Side-chain changes in a minibinder against single-stranded DNA-binding protein

A phenylalanine on a strand of the target, single-stranded DNA-binding protein, offers its aromatic ring to several side chains of a 67-residue helical minibinder. Nothing is measured in the laboratory: every structure and effect described here is a computed prediction.

Target sequence: MTQQNKTHYRKVFDSPYLSAADIVEPVVLTIRCVQVEADKTKKTKDSMNTAYFAEREIRAGEPLKPMILNATNSKMVAKITGSPFLEDWNGVQVEIYVDHNVRFGRETVEGLRIRPAAVRPPKRELTPSNQVMWQRAIDAYKRDGSLEQVEAHVHISEENRQALIRQATQS

Starting binder sequence: SNRLGLTEAELRRILEAESFQEFKRLMVEFRSRRGASEELAAAFADMDYSQVQAMRRLVERALAEMQ

Structure prediction before any mutation:
Amino acid sequence: MTQQNKTHYRKVFDSPYLSAADIVEPVVLTIRCVQVEADKTKKTKDSMNTAYFAEREIRAGEPLKPMILNATNSKMVAKITGSPFLEDWNGVQVEIYVDHNVRFGRETVEGLRIRPAAVRPPKRELTPSNQVMWQRAIDAYKRDGSLEQVEAHVHISEENRQALIRQATQS
Amino acid sequence: SNRLGLTEAELRRILEAESFQEFKRLMVEFRSRRGASEELAAAFADMDYSQVQAMRRLVERALAEMQ
Repeated sequence: MTQQNKTHYRKVFDSPYLSAADIVEPVVLTIRCVQVEADKTKKTKDSMNTAYFAEREIRAGEPLKPMILNATNSKMVAKITGSPFLEDWNGVQVEIYVDHNVRFGRETVEGLRIRPAAVRPPKRELTPSNQVMWQRAIDAYKRDGSLEQVEAHVHISEENRQALIRQATQS
Repeated sequence: SNRLGLTEAELRRILEAESFQEFKRLMVEFRSRRGASEELAAAFADMDYSQVQAMRRLVERALAEMQ
């Protein structure tokens, strides 16, 4: 008897574009490209700026849909990148969130909005080839019983993490 | 007579929109005829996709309440 699931599932499933319903909490996404696309549902020459993302899924098992950029969001990407040209937006990370306070007269509706991502450059990878840092990480594990302090400063692959722990506990 | 301030005929026409952009144009047109400020008209013109979907649901509800 759950009418909401049947009706809402079909409407969400029929939507080719990212919507506020897809965004449970703010998410950082990478713009792969933005393309000017005609509205294929009518013969007019209506065009839309459509952002495609590098990420394939919004969450496990759910494909990430492209996002239509309105003027507000397009201006924000231009501000983030320092460029008004769509080709300059490739590879840029942005945070997508839901603005719950967009007013239209007496109605309030949610909207998708873009803001700067908290940019964190990738931590340097720790591998055995950096012998100095590798030994320091072994020493830290022996002291602390964990790699928490090490992982605050570097990224360690799961393979290297296990290798490091094995080496630290064998000697 | 409704929260959107549109006639039944206008609401029906908006629901017949065949595209995202047509929906926005009709909202701007009909609300401007009803005295919407330039700021409000610009807000309708700048609706994003999810806002169009939400606004469509409000139009559907308004039309249903008239019947």

At the start, binder L40, A43, F44, M47, Q51 and M55 surround that phenylalanine, target F104. Binder D46 meets target N70, A71 and T72, while binder D48 reaches target L112 and R113. Each round modifies the reference, meaning the best design so far, and is compared with it.

In round 1, Q51E with L58V seems to enhance predicted affinity. Both lie in the binder's fourth helix. Glutamate keeps the glutamine's contacts with target F104, V109 and G111, exchanges E110 for V102, and adds a salt bridge to target R113. Valine touches target E107, as leucine does. The new charge pair is a plausible source of the gain, although neither change is tested alone. This variant becomes the reference.

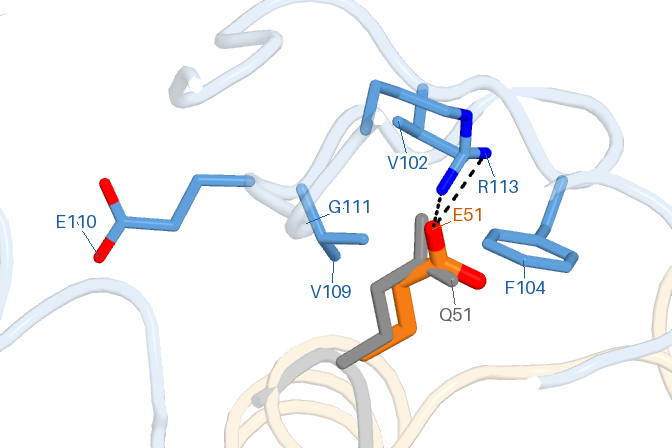
Q51E, with the old side chain in gray, the new one in orange, and target V102, F104, V109, E110, G111 and R113 in blue. These views use one predicted model apiece and draw its polar contacts as dashes; a bond that most other predictions lack is treated as absent in the text.

Round 2 makes the binder change D46Q, and predicted affinity is seemingly far lower than that of the reference. The aspartate, in the third helix, hydrogen bonds to the backbone of target A71 and T72 and to the T72 side chain, while its own backbone bonds to target N70. The variant cannot be placed reliably on the target. Glutamine is longer and neutral, and probably cannot reproduce this network.

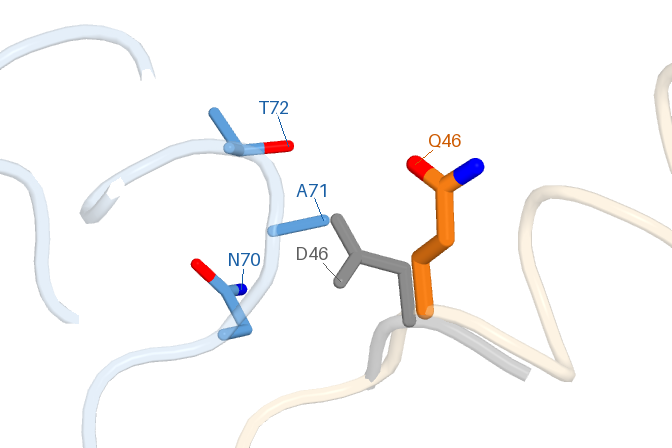
D46Q beside target N70, A71 and T72.

Versus the reference, the S19D variant of round 3 is predicted to be about as good a binder. In this binder loop, serine rests against target K42, whereas aspartate sits near the like charge of target D39. Binder R3 also gains a contact with target E107. Any repulsion appears to be small or offset, and the change is not kept.

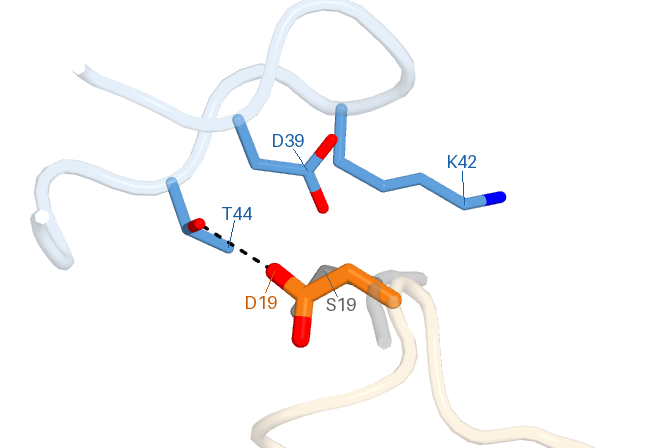
S19D with target D39, K42 and T44.

In round 4, A43P compromises predicted affinity for the target. Proline still touches target F104, as alanine does, but binder L40 loses its contact with the ring. Proline lacks the backbone amide hydrogen that a helix uses for bonding, so it may distort the third helix enough to displace L40. Alanine stays.

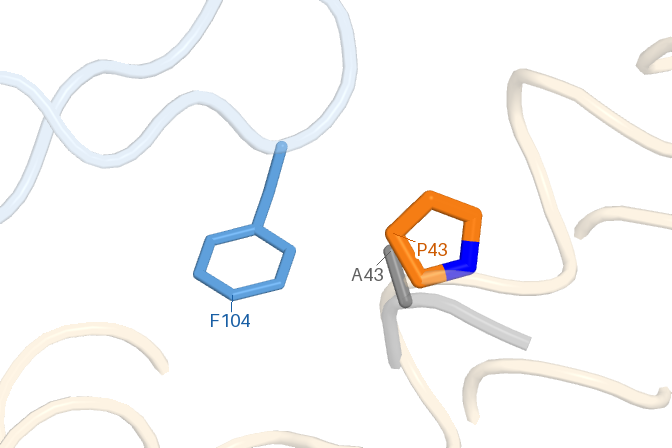
A43P against target F104.

In round 5, L40H with F44M seems to leave predicted affinity intact. Both third-helix positions contact target F104 before and after. A flat histidine ring and a flexible methionine can each lie against an aromatic side chain, which may explain the tolerance. The reference is unchanged.

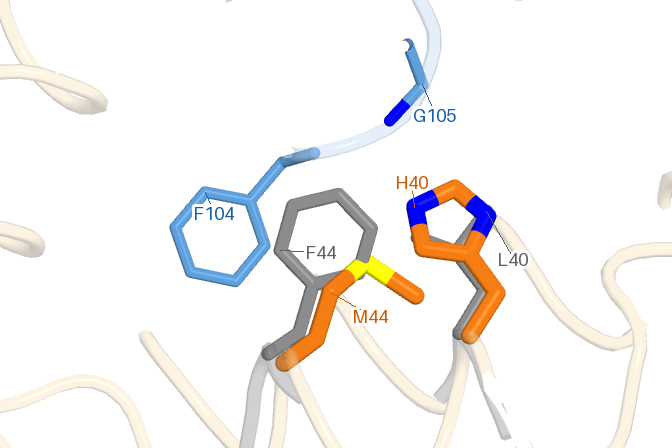
L40H and F44M around target F104.

Round 6 combines binder S19W and M55D, and modelled affinity is far lower than that of the reference. Beforehand, the loop serine touches target K42 and the fourth-helix methionine touches target F104; afterwards, no dependable complex emerges. A carboxylate in the nonpolar cluster around F104 is likely to be costly, but the bulky tryptophan could also contribute.

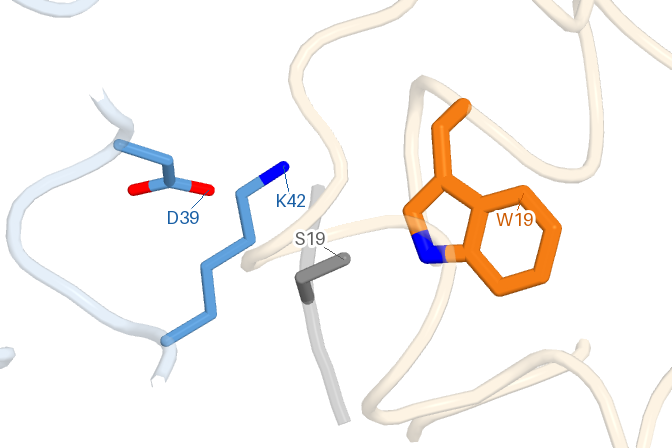
S19W near target D39 and K42, with the variant laid onto the reference pose.

Versus the reference, the D46F variant of round 7 is predicted to be much the weaker binder. Its position on the target is uncertain. A phenyl ring cannot accept the hydrogen bonds that the binder's aspartate receives from target A71 and T72, and added nonpolar surface is apparently no substitute.

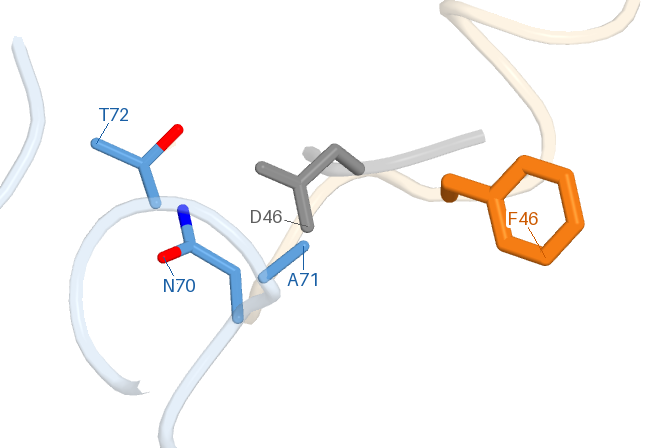
D46F beside target N70, A71 and T72.

In round 8, E18Q, D46T and D48A together severely compromise predicted affinity, leaving no well-defined binding arrangement. In the reference, binder loop residue E18 only grazes target K42, while binder D46 bonds to target N70, A71 and T72. Binder D48, in the loop before the fourth helix, hydrogen bonds to the backbone of target L112 and forms a salt bridge with R113. Removing the two aspartates is the likeliest cause, though the effects cannot be separated.

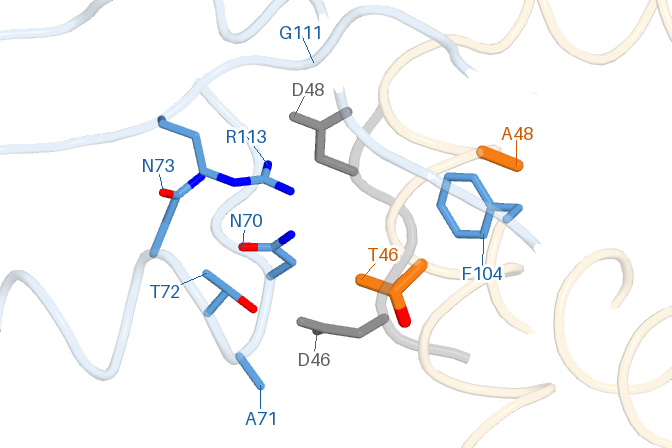
D48A and D46T laid onto the reference pose, near target N70, A71, T72 and R113.

In round 9, the combination of S19E, Q21R and M55L seems to leave computed affinity intact. The loop glutamate gives up the serine's contact with target K42 and approaches the like-charged target D39. Arginine, in the second helix, keeps the glutamine's contacts with target D46 and M48. Leucine preserves the methionine's nonpolar contact with target F104 and adds V109. Elsewhere, binder R3 meets target E107, and binder R57 is no longer close to the positive charge of target R10. Gains and losses may cancel, and none of the changes is kept.

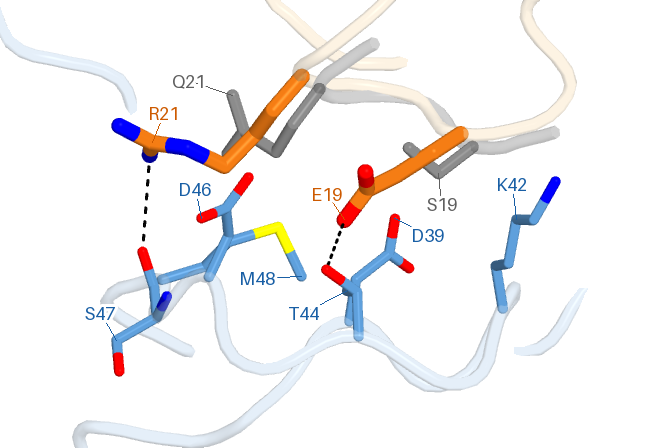
Q21R and S19E with target D39, K42, D46 and M48.

Round 10 introduces F44Y, and predicted affinity is seemingly higher than that of the reference. Tyrosine retains the aromatic contact between the third helix and target F104, and binder L40 gains a contact with target G105. The added hydroxyl has no evident partner on the target, so the contacts explain the gain only in part. Y44 joins E51 and V58 in the new reference.

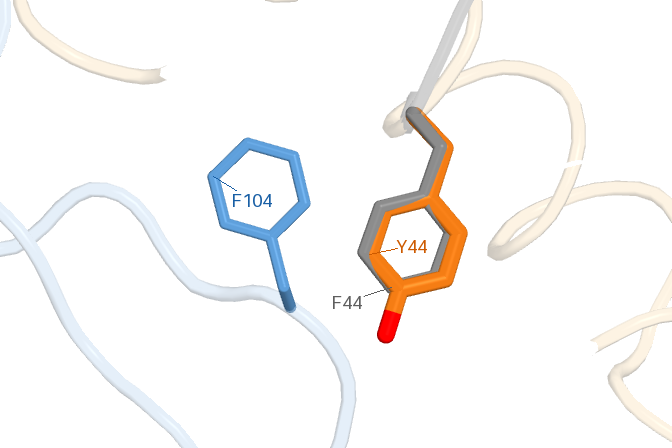
F44Y against target F104.

Versus the reference, the R57F variant of round 11 is expected to be a far weaker binder. The fourth-helix arginine lies against target R10 despite their like charges, and phenylalanine keeps that contact without the repulsion. However, the binder shifts on the target, losing the salt bridge from binder R25 to target D46 and the packing of binder Y49 against target S15. The local contacts do not explain this shift.

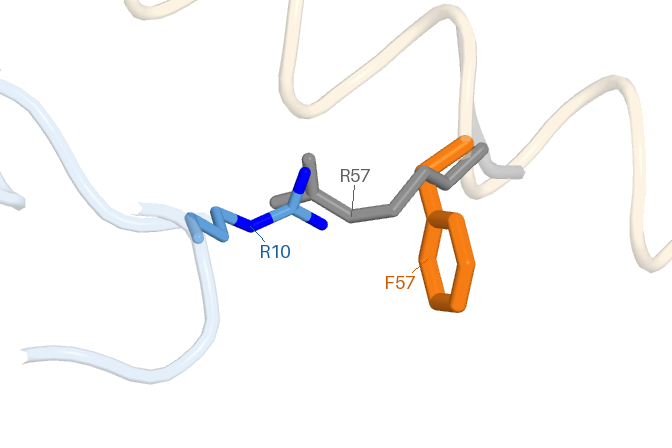
R57F next to target R10.

In round 12, F20H, A43F and R57Q sharply compromise modelled affinity, and no reliable complex is obtained. Histidine puts a more polar ring where F20, in the binder's second helix, meets the nonpolar target M48 and I68. Phenylalanine adds bulk where the small A43 meets target F104, and glutamine replaces the arginine beside target R10. Crowding at F104 is plausible, but any of the three could be responsible.

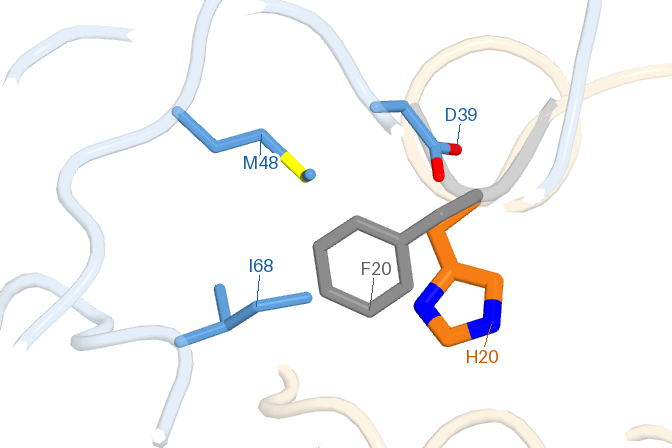
F20H laid onto the reference pose, with target D39, M48 and I68.

In round 13, R57Y seems to diminish predicted affinity greatly. Tyrosine removes the positive charge facing target R10, yet the variant finds no settled position. Both aromatic replacements fare badly, suggesting that a rigid ring suits this position less well than a flexible, charged side chain.

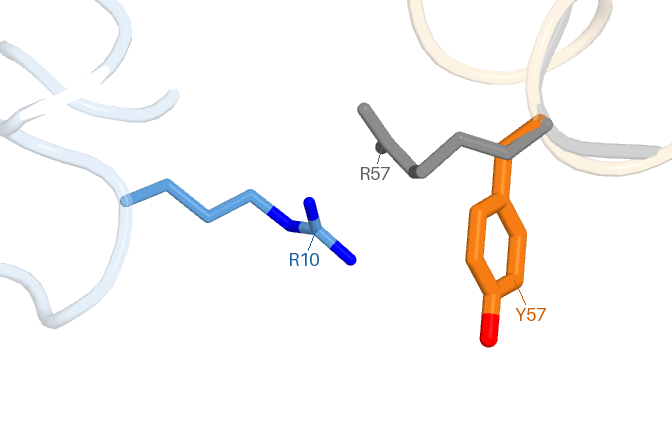
R57Y laid onto the reference pose, next to target R10.

Round 14 makes the single change D48I, and computed affinity is far lower than that of the reference. The variant's contacts cannot be assigned with confidence. Branched, nonpolar isoleucine offers no counterpart to the aspartate's salt bridge with target R113 and probably also forfeits the hydrogen bond to target L112.

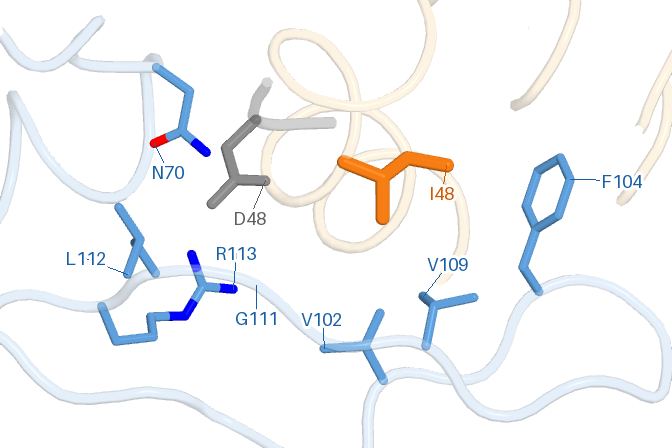
D48I among target N70, G111, L112 and R113.

Versus the reference, the round 15 variant carrying E18D, D48L and E51I is predicted to be much the weaker binder. It has no trustworthy placement. Binder E18 only brushes target K42 in the reference, whereas binder D48 and E51 both pair with target R113. Making both nonpolar would deprive that arginine of its partners, which probably matters more than shortening E18.

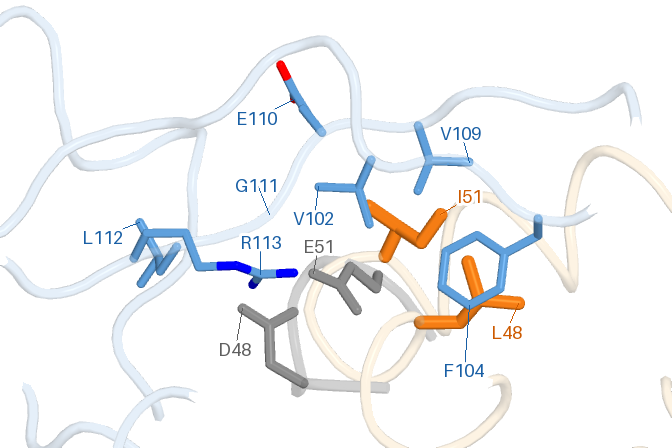
E51I and D48L laid onto the reference pose, with target V102, F104, L112 and R113.

In round 16, F20I spares predicted affinity for the target. Isoleucine keeps the phenylalanine's contact with target M48 but not with I68. Binder R57 gains a salt bridge to target E110, while binder R25 loses its bridge to target D46. The ring thus appears dispensable when another nonpolar side chain replaces it. The reference retains F20.

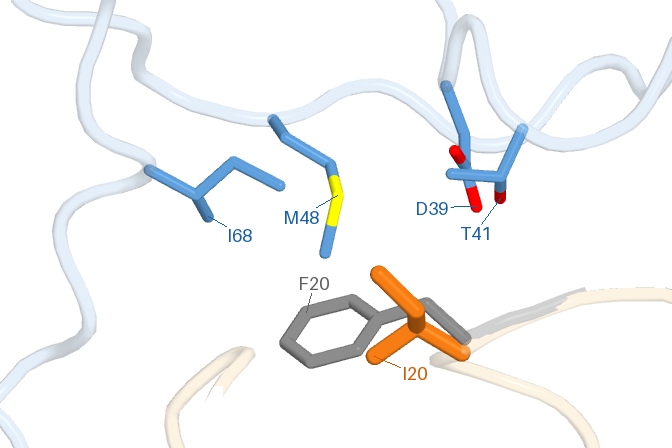
F20I with target D39, T41, M48 and I68.

In round 17, the binder changes E22N, R25H and D46H seem to diminish modelled affinity severely. In the reference, second-helix residues E22 and R25 both face target D46, the first touching it lightly and the second forming a salt bridge. The variant yields no clear binding geometry. Given rounds 2 and 7, losing the binder aspartate's bonds to target A71 and T72 could suffice, although the other changes may add to the loss.

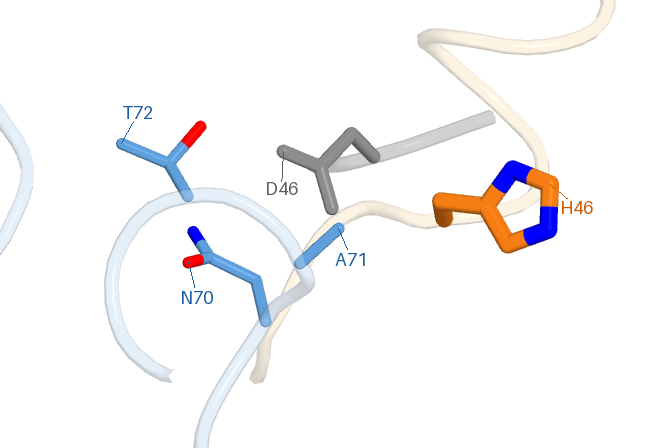
D46H beside target N70, A71 and T72.

Round 18 combines F20M, E29R and A54G, and predicted affinity is seemingly higher than that of the reference. Methionine keeps the contact with target M48 and gives up I68. Binder position 29, in the second helix, has no persistent target contact before or after. Glycine, in the fourth helix, only skims target V109, against which the alanine methyl rests, and binder Y49 gains a contact with target S19. These contacts do not clearly account for the improvement, and no single change can be credited. All three are carried forward.

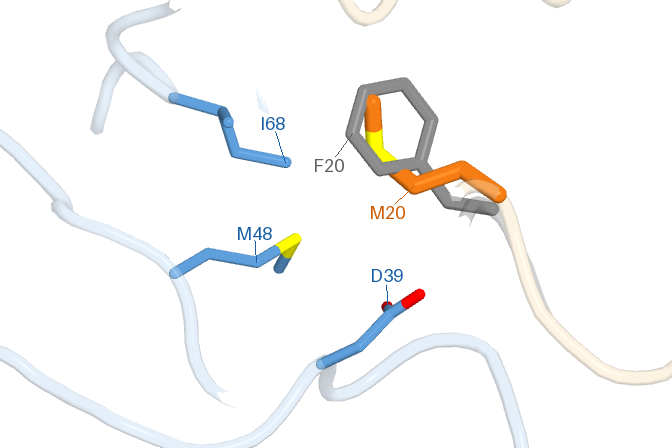
F20M with target D39, M48 and I68.

Versus the reference, the round 19 variant with R25K and D48T is predicted to be the weaker binder. Binder R25 by now has only a marginal contact with target D46, and lysine makes no lasting one. Threonine still touches target N70 but loses the hydrogen bond to L112 and the salt bridge with R113. Those losses are the likely cause, in line with D48I, and neither change is kept.

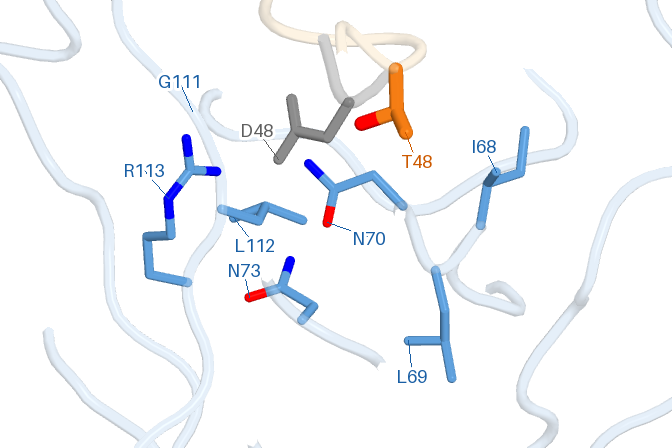
D48T among target N70, G111, L112 and R113.

The best design overall is the round 18 variant, which carries F20M, E29R, F44Y, Q51E, A54G and L58V. It is predicted to bind far better than the start, and its interface is modelled with confidence.

Final binder sequence: SNRLGLTEAELRRILEAESMQEFKRLMVRFRSRRGASEELAAAYADMDYSEVQGMRRVVERALAEMQ

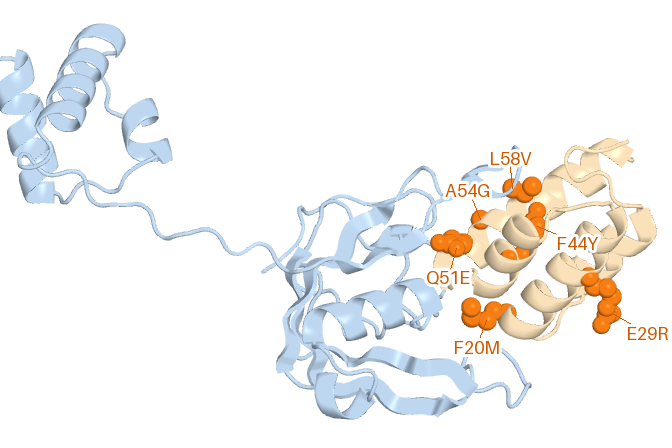
The whole final complex, with the target in pale blue, the binder in pale orange, and side chains that differ from the start as orange spheres.

Against this target, the predictions favor precisely placed acidic side chains beside a largely nonpolar cluster. Aspartate at binder position 46 holds the hydrogen bonds to target N70, A71 and T72, and aspartate at 48 engages target L112 and R113. Every variant that replaces either fares worse. Glutamate at 51, introduced together with V58, gives R113 a second partner. Around target F104, the favored binder residues are a small alanine at 43, tyrosine at 44, and uncharged packing side chains at 40, 47 and 55, although 47 is never varied.

The predictions leave more freedom at binder position 19, which accepts acidic residues, and at 20, where several nonpolar side chains serve against target M48. They disfavor proline at 43 and aromatic rings in place of arginine at 57, even though such rings remove an apparent charge clash. Bulk at 43 and a negative charge at 55 also look best avoided, with less certainty, because each appears only alongside other changes.